# Redesigning a two-helix minibinder against ethylene-inducing xylanase 2, one candidate at a time

Target, ethylene-inducing xylanase 2: MITFSSLLVTFSAISTSLAIPGSILPKRSPMNFVLQRNESSLVRRATPNYEQDYTTGGDVIYTPSGSSFTVDWSTEDDFVVGLGWTTGSTNPINFSGTFGIGSGTALLSIYGWSENPLVEYYIVEDSASPPSFGTVKGSVTSDGSSYTIWENQRVNEPSIVGTATFNQYISVRSSPRKSGTVTVENHFQAWAALGMNLGTLNYQVLAVEGWGGEGAATQTVS

Starting minibinder, 63 residues: DDEKEEEQLIELMEELMRQMMRVIEAAMSDDGENMGELMKRFARLLVRFMRVLMRYILLKMRQ

Here is the predicted structure of the unmutated complex.
Amino acid sequence: MITFSSLLVTFSAISTSLAIPGSILPKRSPMNFVLQRNESSLVRRATPNYEQDYTTGGDVIYTPSGSSFTVDWSTEDDFVVGLGWTTGSTNPINFSGTFGIGSGTALLSIYGWSENPLVEYYIVEDSASPPSFGTVKGSVTSDGSSYTIWENQRVNEPSIVGTATFNQYISVRSSPRKSGTVTVENHFQAWAALGMNLGTLNYQVLAVEGWGGEGAATQTVS
Amino acid sequence: DDEKEEEQLIELMEELMRQMMRVIEAAMSDDGENMGELMKRFARLLVRFMRVLMRYILLKMRQ
């Protein structure tokens, strides 16, 4: 049995390649990106109160229900769907469920934004056919795994404030999982130690993103 | 590789079956108000499942 563990060791041992191409995330529509804000009337609990439902085409069905959502898709185009909070925090996020990818690119991530500075961030827990995330900046150990930390810049791309230029901060888990707890504070602190500072937190979700393929997932978030 | 692809296809088929079962459960508790939409969703999921199953069979025939 040949595993990808030898590839991971090789990547660590090589350590010299920082010439990774910039972001290859698909182009997003500014209007659709802004209009994806959804909010449920939840009271008194840290239960999810924000539904992320961003699609740009193709066949994508997102069905939120309580603290859970399902998605199934077949699309060439980008989508980002999920469930979380209108205002992010450093509190741990629990997630559990499925993440079944038949083809194309898909990510299972904690996903969010900050403003001042404008930053799009990811903590990638699992993926299929992941893109280059930009430039490797370092690593952090959290929640039972190492994560590689990447930084990338998007130039004149859609954002929560319209078309803008902004950085992306991305942690990528070395040992993929479809359920667990993300200690968000560990990532934010590790990013800050690398000079990658967040501003005021906007929404923060457990998300499924994908393009160029098909898949289905069910996730429960708390 | 074929082992990773096989695992991915199995996981996807399992999830599509779960989603189909949820639609069946919704249809069993529905007073007919949403039956048309639920049947369309079931049919779409079934077509997708059959497509993935065919990919799985073709993968196994290559092994």

Everything below, structures and outcomes alike, was computed and not measured, so whether any of these designs really binds is unknown.

The site is mostly β-strand surface. At one end the target offers acidic side chains, Asp59 and Asp72, beside Ile61, Trp73 and Ser74. At the other end lie small residues, Gly100, Gly215, Ala216 and Ala217, flanked by Thr98 and Thr218. Glu214 adds another negative charge, and Lys178 sits in a nearby loop.

The binder laid two helices across this surface. From helix 1, Glu11 paired with target Lys178, Leu12 and Leu16 covered the small residues, and Glu15, Gln19 and Arg22 made hydrogen bonds. From helix 2, Arg41, Arg44, Arg48 and Arg55 faced the target's acids. Each candidate below was compared with the baseline, meaning the best design so far.

## Q8L

This candidate came out behind in the prediction, and the baseline stayed. Gln8, near the start of helix 1, had made only marginal contact with target Ile101 and Ala128. Leu8 rested against target Gly100, Glu214, Gly215 and Ala216, but the whole binder had settled differently. The extra contact evidently did not pay for that change, though the contacts alone don't say why.

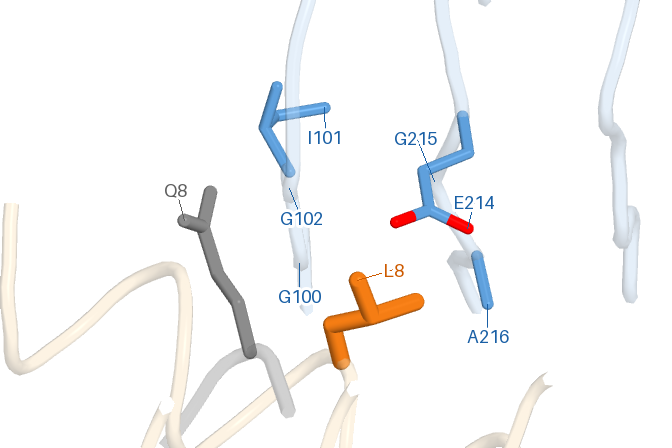
Q8L, with the old side chain gray, the new one orange and target residues including Gly100, Glu214 and Ala216 blue. Throughout, dashed lines are the polar contacts of just the one model drawn; some don't hold up in repeat predictions, and the text doesn't count them.

## R48E

The replacement was predicted to be highly damaging, so the baseline was kept. Arg48, in the middle of helix 2, had formed salt bridges with target Asp59 and Asp72 and lain against Trp73 and Ser74. With Glu48, the model found no placement it could trust. A likely reason is charge: a negative side chain was put among negative ones.

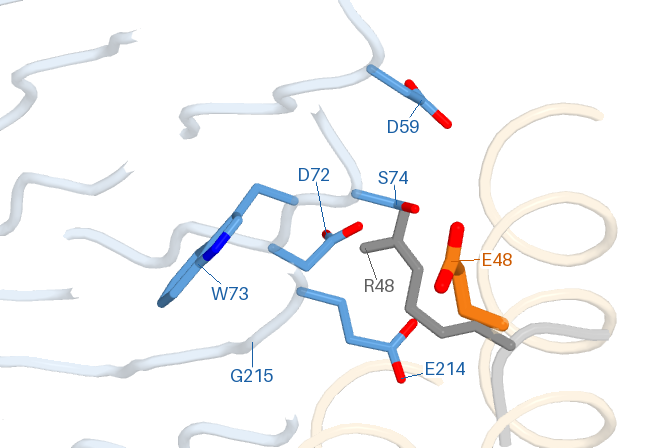
R48E beside target residues Asp59, Asp72, Trp73 and Ser74.

## E15N

E15N was predicted to weaken binding severely, and the baseline did not change. Glu15, in the middle of helix 1, had hydrogen-bonded to target Thr98 and Thr218 while lying against Ala216 and Ala217. Asn15 left the model without a dependable complex. Asparagine is polar too, but it is shorter and uncharged, so it may not have been able to replace those contacts.

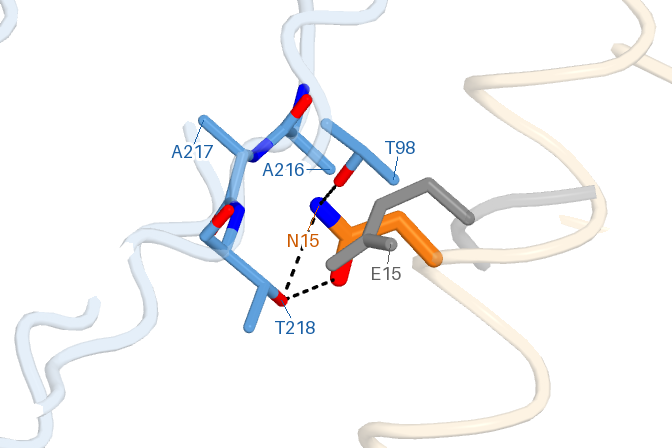
E15N beside target residues Thr98, Ala216, Ala217 and Thr218.

## L16R

Here the candidate was expected to be a stronger binder, by a plain margin, and it became the new baseline. Leu16, one position along helix 1 from Glu15, had touched only target Ala216. Arg16 formed salt bridges with target Asp72 and Glu214 and a hydrogen bond to the backbone of Trp73. Binder Arg41 lost its own salt bridge with Asp72 in the process. The gain probably reflects a positive charge placed between two acids.

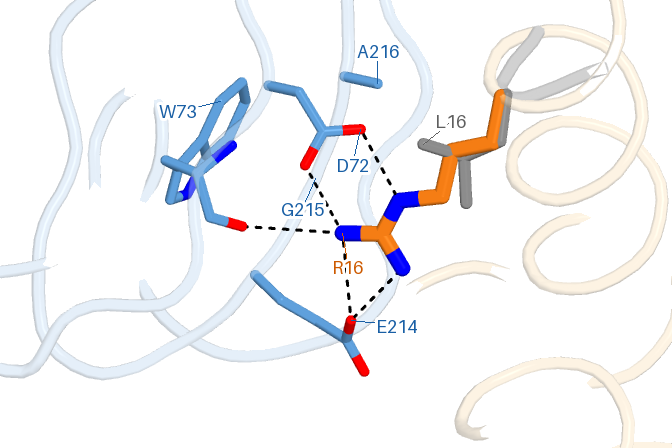
L16R beside target residues Asp72, Trp73, Glu214 and Ala216.

## M17L/M50L/R55W

This triple replacement was predicted to destabilize the complex, and the baseline stayed. Met17 and Met50 had no steady contact with the target, before or after. Arg55, towards the end of helix 2, had paired with target Glu214 and hydrogen-bonded to the backbone of Gly102. Trp55 lay against Gly102 and Ser103 instead. Losing the charge pair may have mattered, but the three replacements were not separated.

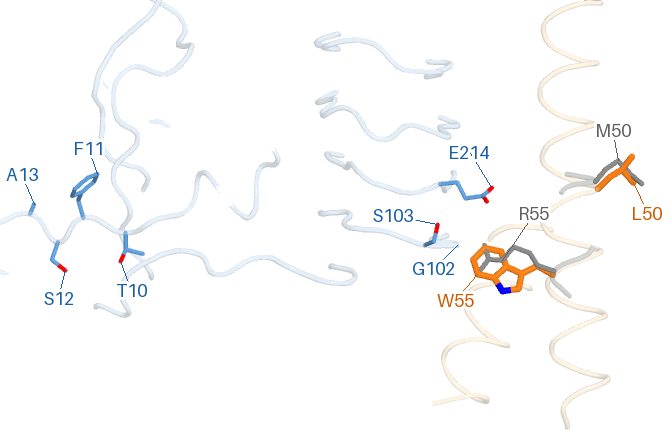
R55W and M50L, with target residues including Gly102, Ser103 and Glu214.

## E11R/R16T/Q19R

The candidate came out far behind in the prediction and was dropped. All three positions are on helix 1. In the baseline, Glu11 touched target Gly100, Arg16 paired with Asp72 and Glu214, and Gln19 hydrogen-bonded to the backbone of Val71 and Ala217. No reliable complex was modelled for the variant. Thr16 carries no charge to answer the two acids, which may have contributed, but the shares of the three can't be told apart.

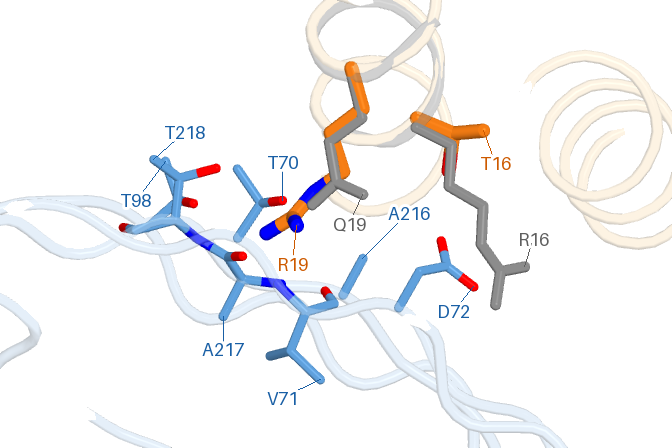
Q19R and R16T, with target residues including Thr70, Val71, Asp72 and Ala217.

## V23I/R41K/R48H

Together these replacements were predicted to be advantageous, again by a plain margin, and the candidate became the new baseline. Ile23, on helix 1, had no steady target contact, just like Val23. On helix 2, Lys41 stayed against target Ile61 and added a hydrogen bond to Thr63. His48 gave up the salt bridges of Arg48 but hydrogen-bonded to Asp59 and Asp72, still lying against Ile61, Trp73 and Ser74. The new Thr63 bond may have helped, yet no single replacement can be given the credit.

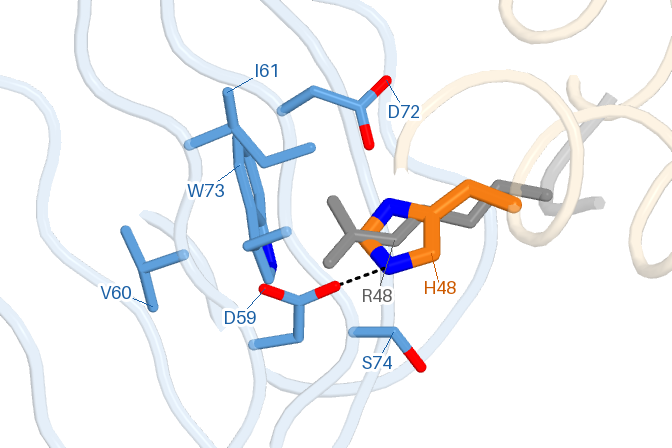
R48H beside target residues Asp59, Ile61, Asp72, Trp73 and Ser74.

## E11R

On its own, E11R was expected to make a weaker binder, and the baseline was retained. Glu11, on helix 1, had rested against target Gly100, and Arg11 kept no steady contact at all. Target Lys178 is close by, so a second positive charge there was probably unwelcome.

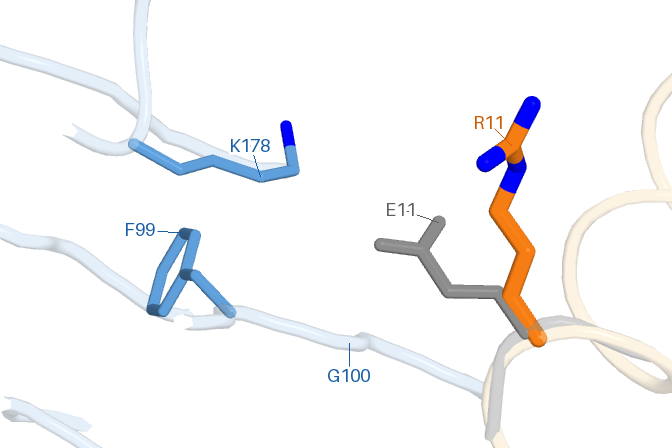
E11R beside target residues Phe99, Gly100 and Lys178.

## E11R/R18N/R22W

This candidate was predicted to bind far more weakly than the baseline, which stayed in place. Arg22, further along helix 1, had hydrogen-bonded to target Thr218, while Arg18 had only grazed Thr98. None of the three new side chains held a steady contact. E11R alone had cost less, so the other two probably added to the damage. The lost Thr218 bond is one plausible cause, though R18N and R22W were not tested apart.

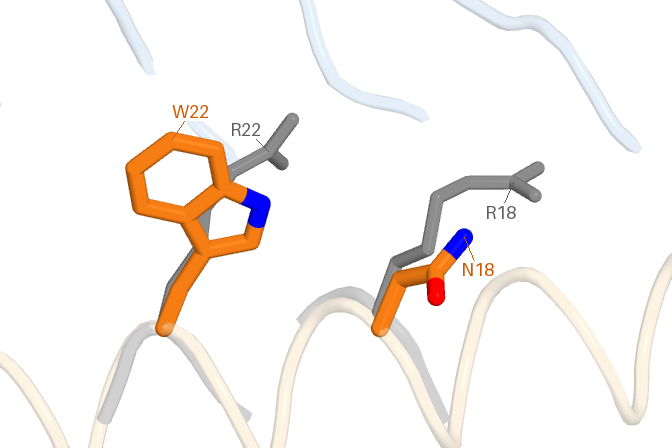
R22W and R18N, with no target residue close enough to be drawn.

## R16V/R44L/R51K

The three replacements were predicted to be damaging, by a plain margin, and the baseline held. Val16 made only slight contact with target Asp72 and Ala216, without the salt bridges of Arg16. On helix 2, Leu44 stayed against target Ile61 but lost the pairing with Asp59, and Lys51 lost the hydrogen bond Arg51 had made to Ser74. Two uncharged side chains now faced an acidic surface, which is a reasonable explanation, but the individual effects remain unknown.

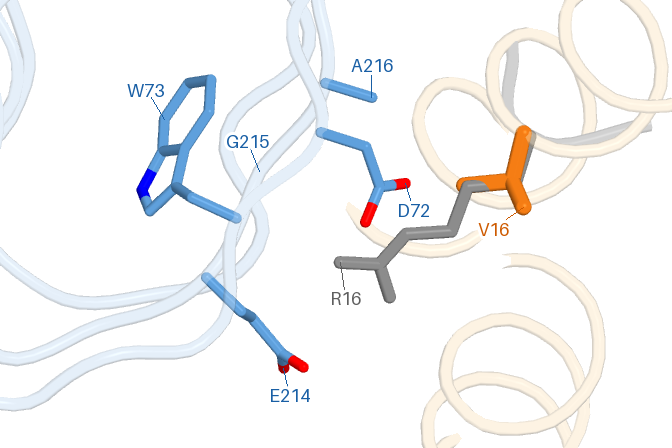
R16V beside target residues Asp72, Trp73, Glu214 and Ala216.

## E15R

E15R was predicted to destabilize the complex severely, so nothing was carried forward. Glu15 had bonded to target Thr98 and Thr218, including the backbone of Thr218, and lain against the two alanines. With Arg15, no trustworthy placement emerged. The replacement reversed the charge and added bulk beside small residues, and either could be responsible.

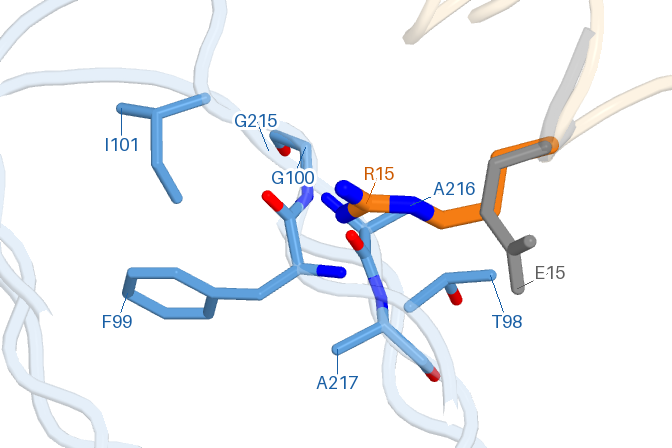
E15R beside target residues including Thr98, Gly100, Ala216 and Ala217.

## E11I/R18Q/H48L

This candidate fell far behind in the prediction, and the baseline stayed. Ile11 only just reached target Gly100, and Gln18 had no steady contact. Leu48 still lay against target Asp59, Asp72 and Trp73 but could not hydrogen-bond to the two acids. Binder Glu15 also lost its bond to the Thr218 backbone. A greasy side chain between acids is a poor match in polarity, though its share of the loss was not isolated.

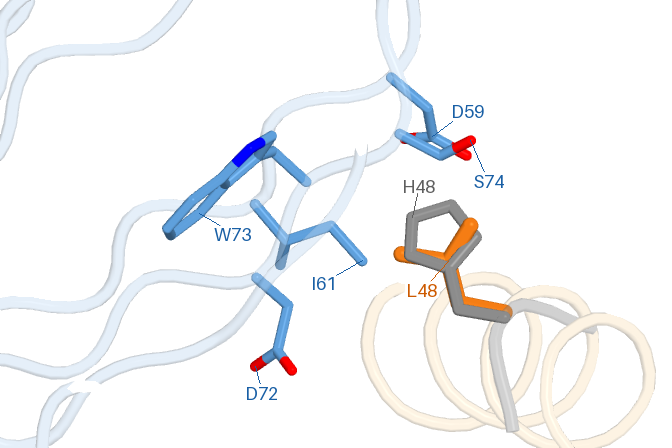
H48L beside target residues Asp59, Ile61, Asp72, Trp73 and Ser74.

## H48Y

As a single replacement, H48Y was expected to bind much more weakly, and the baseline was kept. Tyr48 touched the same target residues as His48 and hydrogen-bonded to Asp59, both side chain and backbone. What it lacked was the hydrogen bond to Asp72. That loss may have contributed, but the contacts don't fully explain so large a drop.

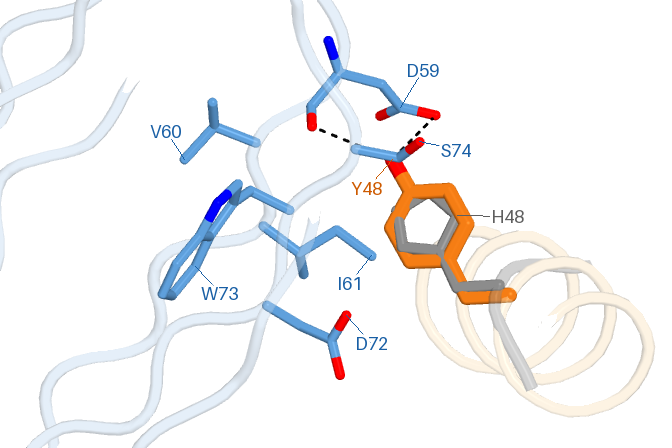
H48Y beside target residues Asp59, Ile61, Asp72, Trp73 and Ser74.

## E15R/R44K/R55P

The combination was predicted to be severely damaging, and the baseline did not move. In the baseline, Arg44 paired with target Asp59 and Arg55 with Glu214. The variant gave no dependable complex. E15R had already been as harmful alone, so it could account for the result by itself, and R44K and R55P can't be judged here. Proline does tend to disrupt helices.

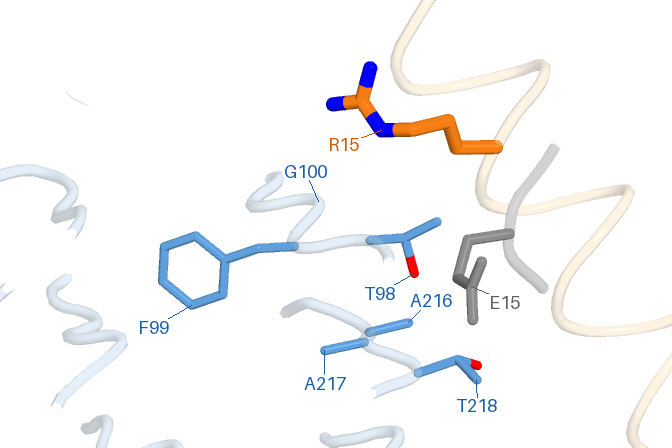
E15R beside target residues including Thr98, Gly100, Ala217 and Thr218.

## R55E

R55E was predicted to weaken binding, by a plain margin, and the baseline remained. Arg55 had paired with target Glu214 and hydrogen-bonded to the backbone of Gly102. Glu55 instead sat close to Glu214, and the binder shifted on the surface. Repulsion between the two negative charges is the likely reason.

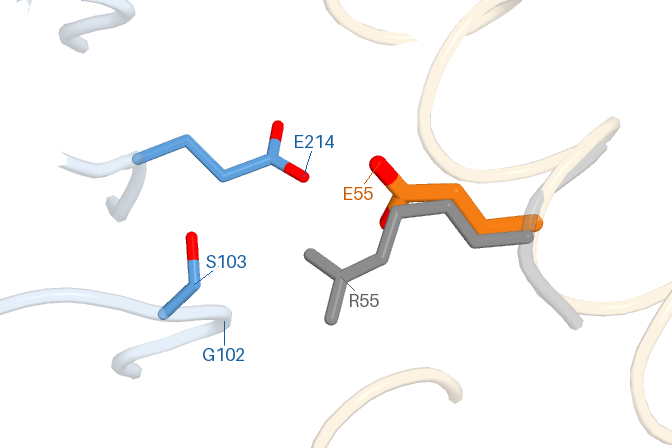
R55E beside target residues Gly102, Ser103 and Glu214.

## Q19S/H48R/R55D

This candidate came out far behind in the prediction and was set aside. Ser19 barely reached target Thr70 and Thr218, losing the backbone hydrogen bonds of Gln19, which fits its smaller size. Arg48 regained salt bridges with target Asp59 and Asp72, while Asp55 placed a negative charge near Glu214. The restored salt bridges did not rescue the candidate, but the three effects can't be separated.

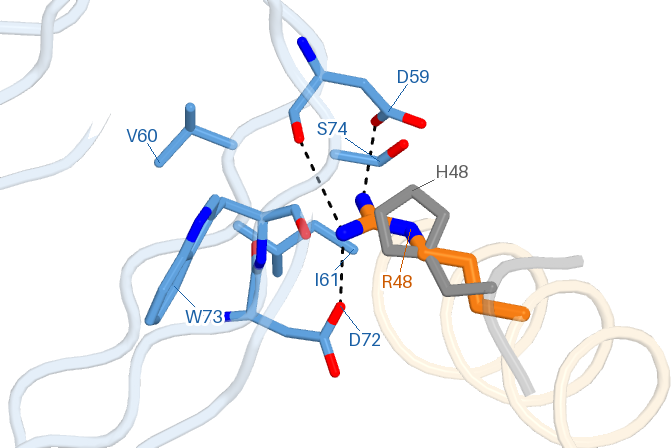
H48R beside target residues Asp59, Ile61, Asp72, Trp73 and Ser74.

## R16F

R16F alone was predicted to be highly damaging, leaving the baseline in place. Phe16 lay against target Asp72 and Ala216 but had no charge with which to pair with Asp72 and Glu214. Binder Glu11 and Leu12 also lost contacts with Gly100 and Glu214. The missing positive charge is the simplest explanation.

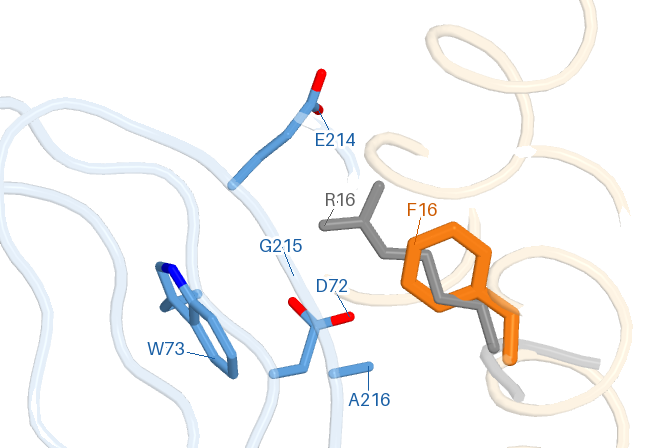
R16F beside target residues Asp72, Trp73, Glu214 and Ala216.

## E11L/L12D/Q19K

The last candidate was expected to be a much weaker binder, and the baseline stood. Leu12 had covered target Glu214, Gly215 and Ala216, and Gln19 had bonded to the backbone of Val71 and Ala217. The model reached no reliable placement. Asp12 would have brought a negative charge towards Glu214, a plausible problem, but the three replacements came together.

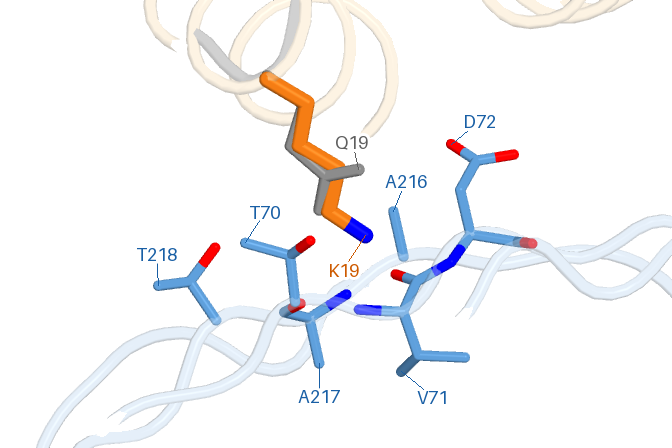
Q19K beside target residues Thr70, Val71, Asp72, Ala217 and Thr218.

## The final design

The best design overall was the V23I/R41K/R48H candidate, which also carried L16R. It was predicted to be a far stronger binder than the starting design, with a confidently modelled interface.

Final minibinder: DDEKEEEQLIELMEERMRQMMRIIEAAMSDDGENMGELMKKFARLLVHFMRVLMRYILLKMRQ

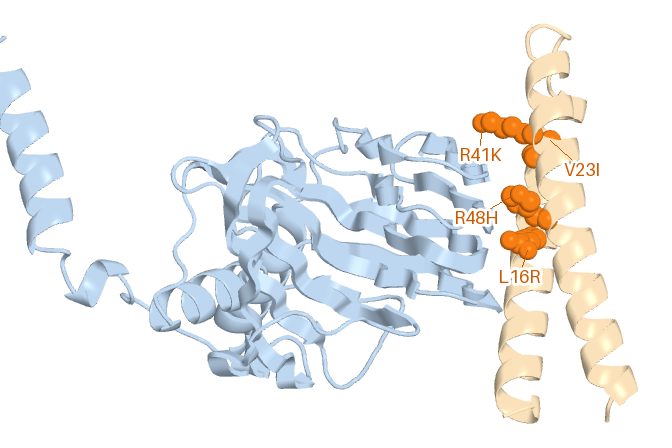
The whole final complex, target pale blue and binder pale orange, with the side chains that differ from the start as orange spheres.

## What this target wants from a binder

The predictions favor positive charge where the binder faces the target's acids. Position 16 is the clearest case: arginine, near target Asp72 and Glu214, outperformed leucine and phenylalanine in single replacements. Position 55 also favors arginine over glutamate near Glu214. Tryptophan and aspartate there appeared only in losing combinations.

Position 48 needs a side chain that can engage both target Asp59 and Asp72. Glutamate failed in the original setting, and tyrosine failed against histidine. Histidine arrived with two other replacements, so its advantage over arginine is not proven.

Position 15 favors glutamate, next to target Thr98, Thr218 and the alanines; asparagine and arginine both failed alone. Position 11 favors glutamate over arginine near Lys178. Gln19, Arg22 and Arg44 make useful-looking polar contacts, and Leu12 covers the small residues, but these four were changed only in combinations, so their importance is less certain.

The predictions advise against negative charge near Asp59, Asp72 or Glu214, and against trading a paired charge for greasy contact. They also caution that added contact is no guarantee: Leu8 touched more of the target and still came out behind.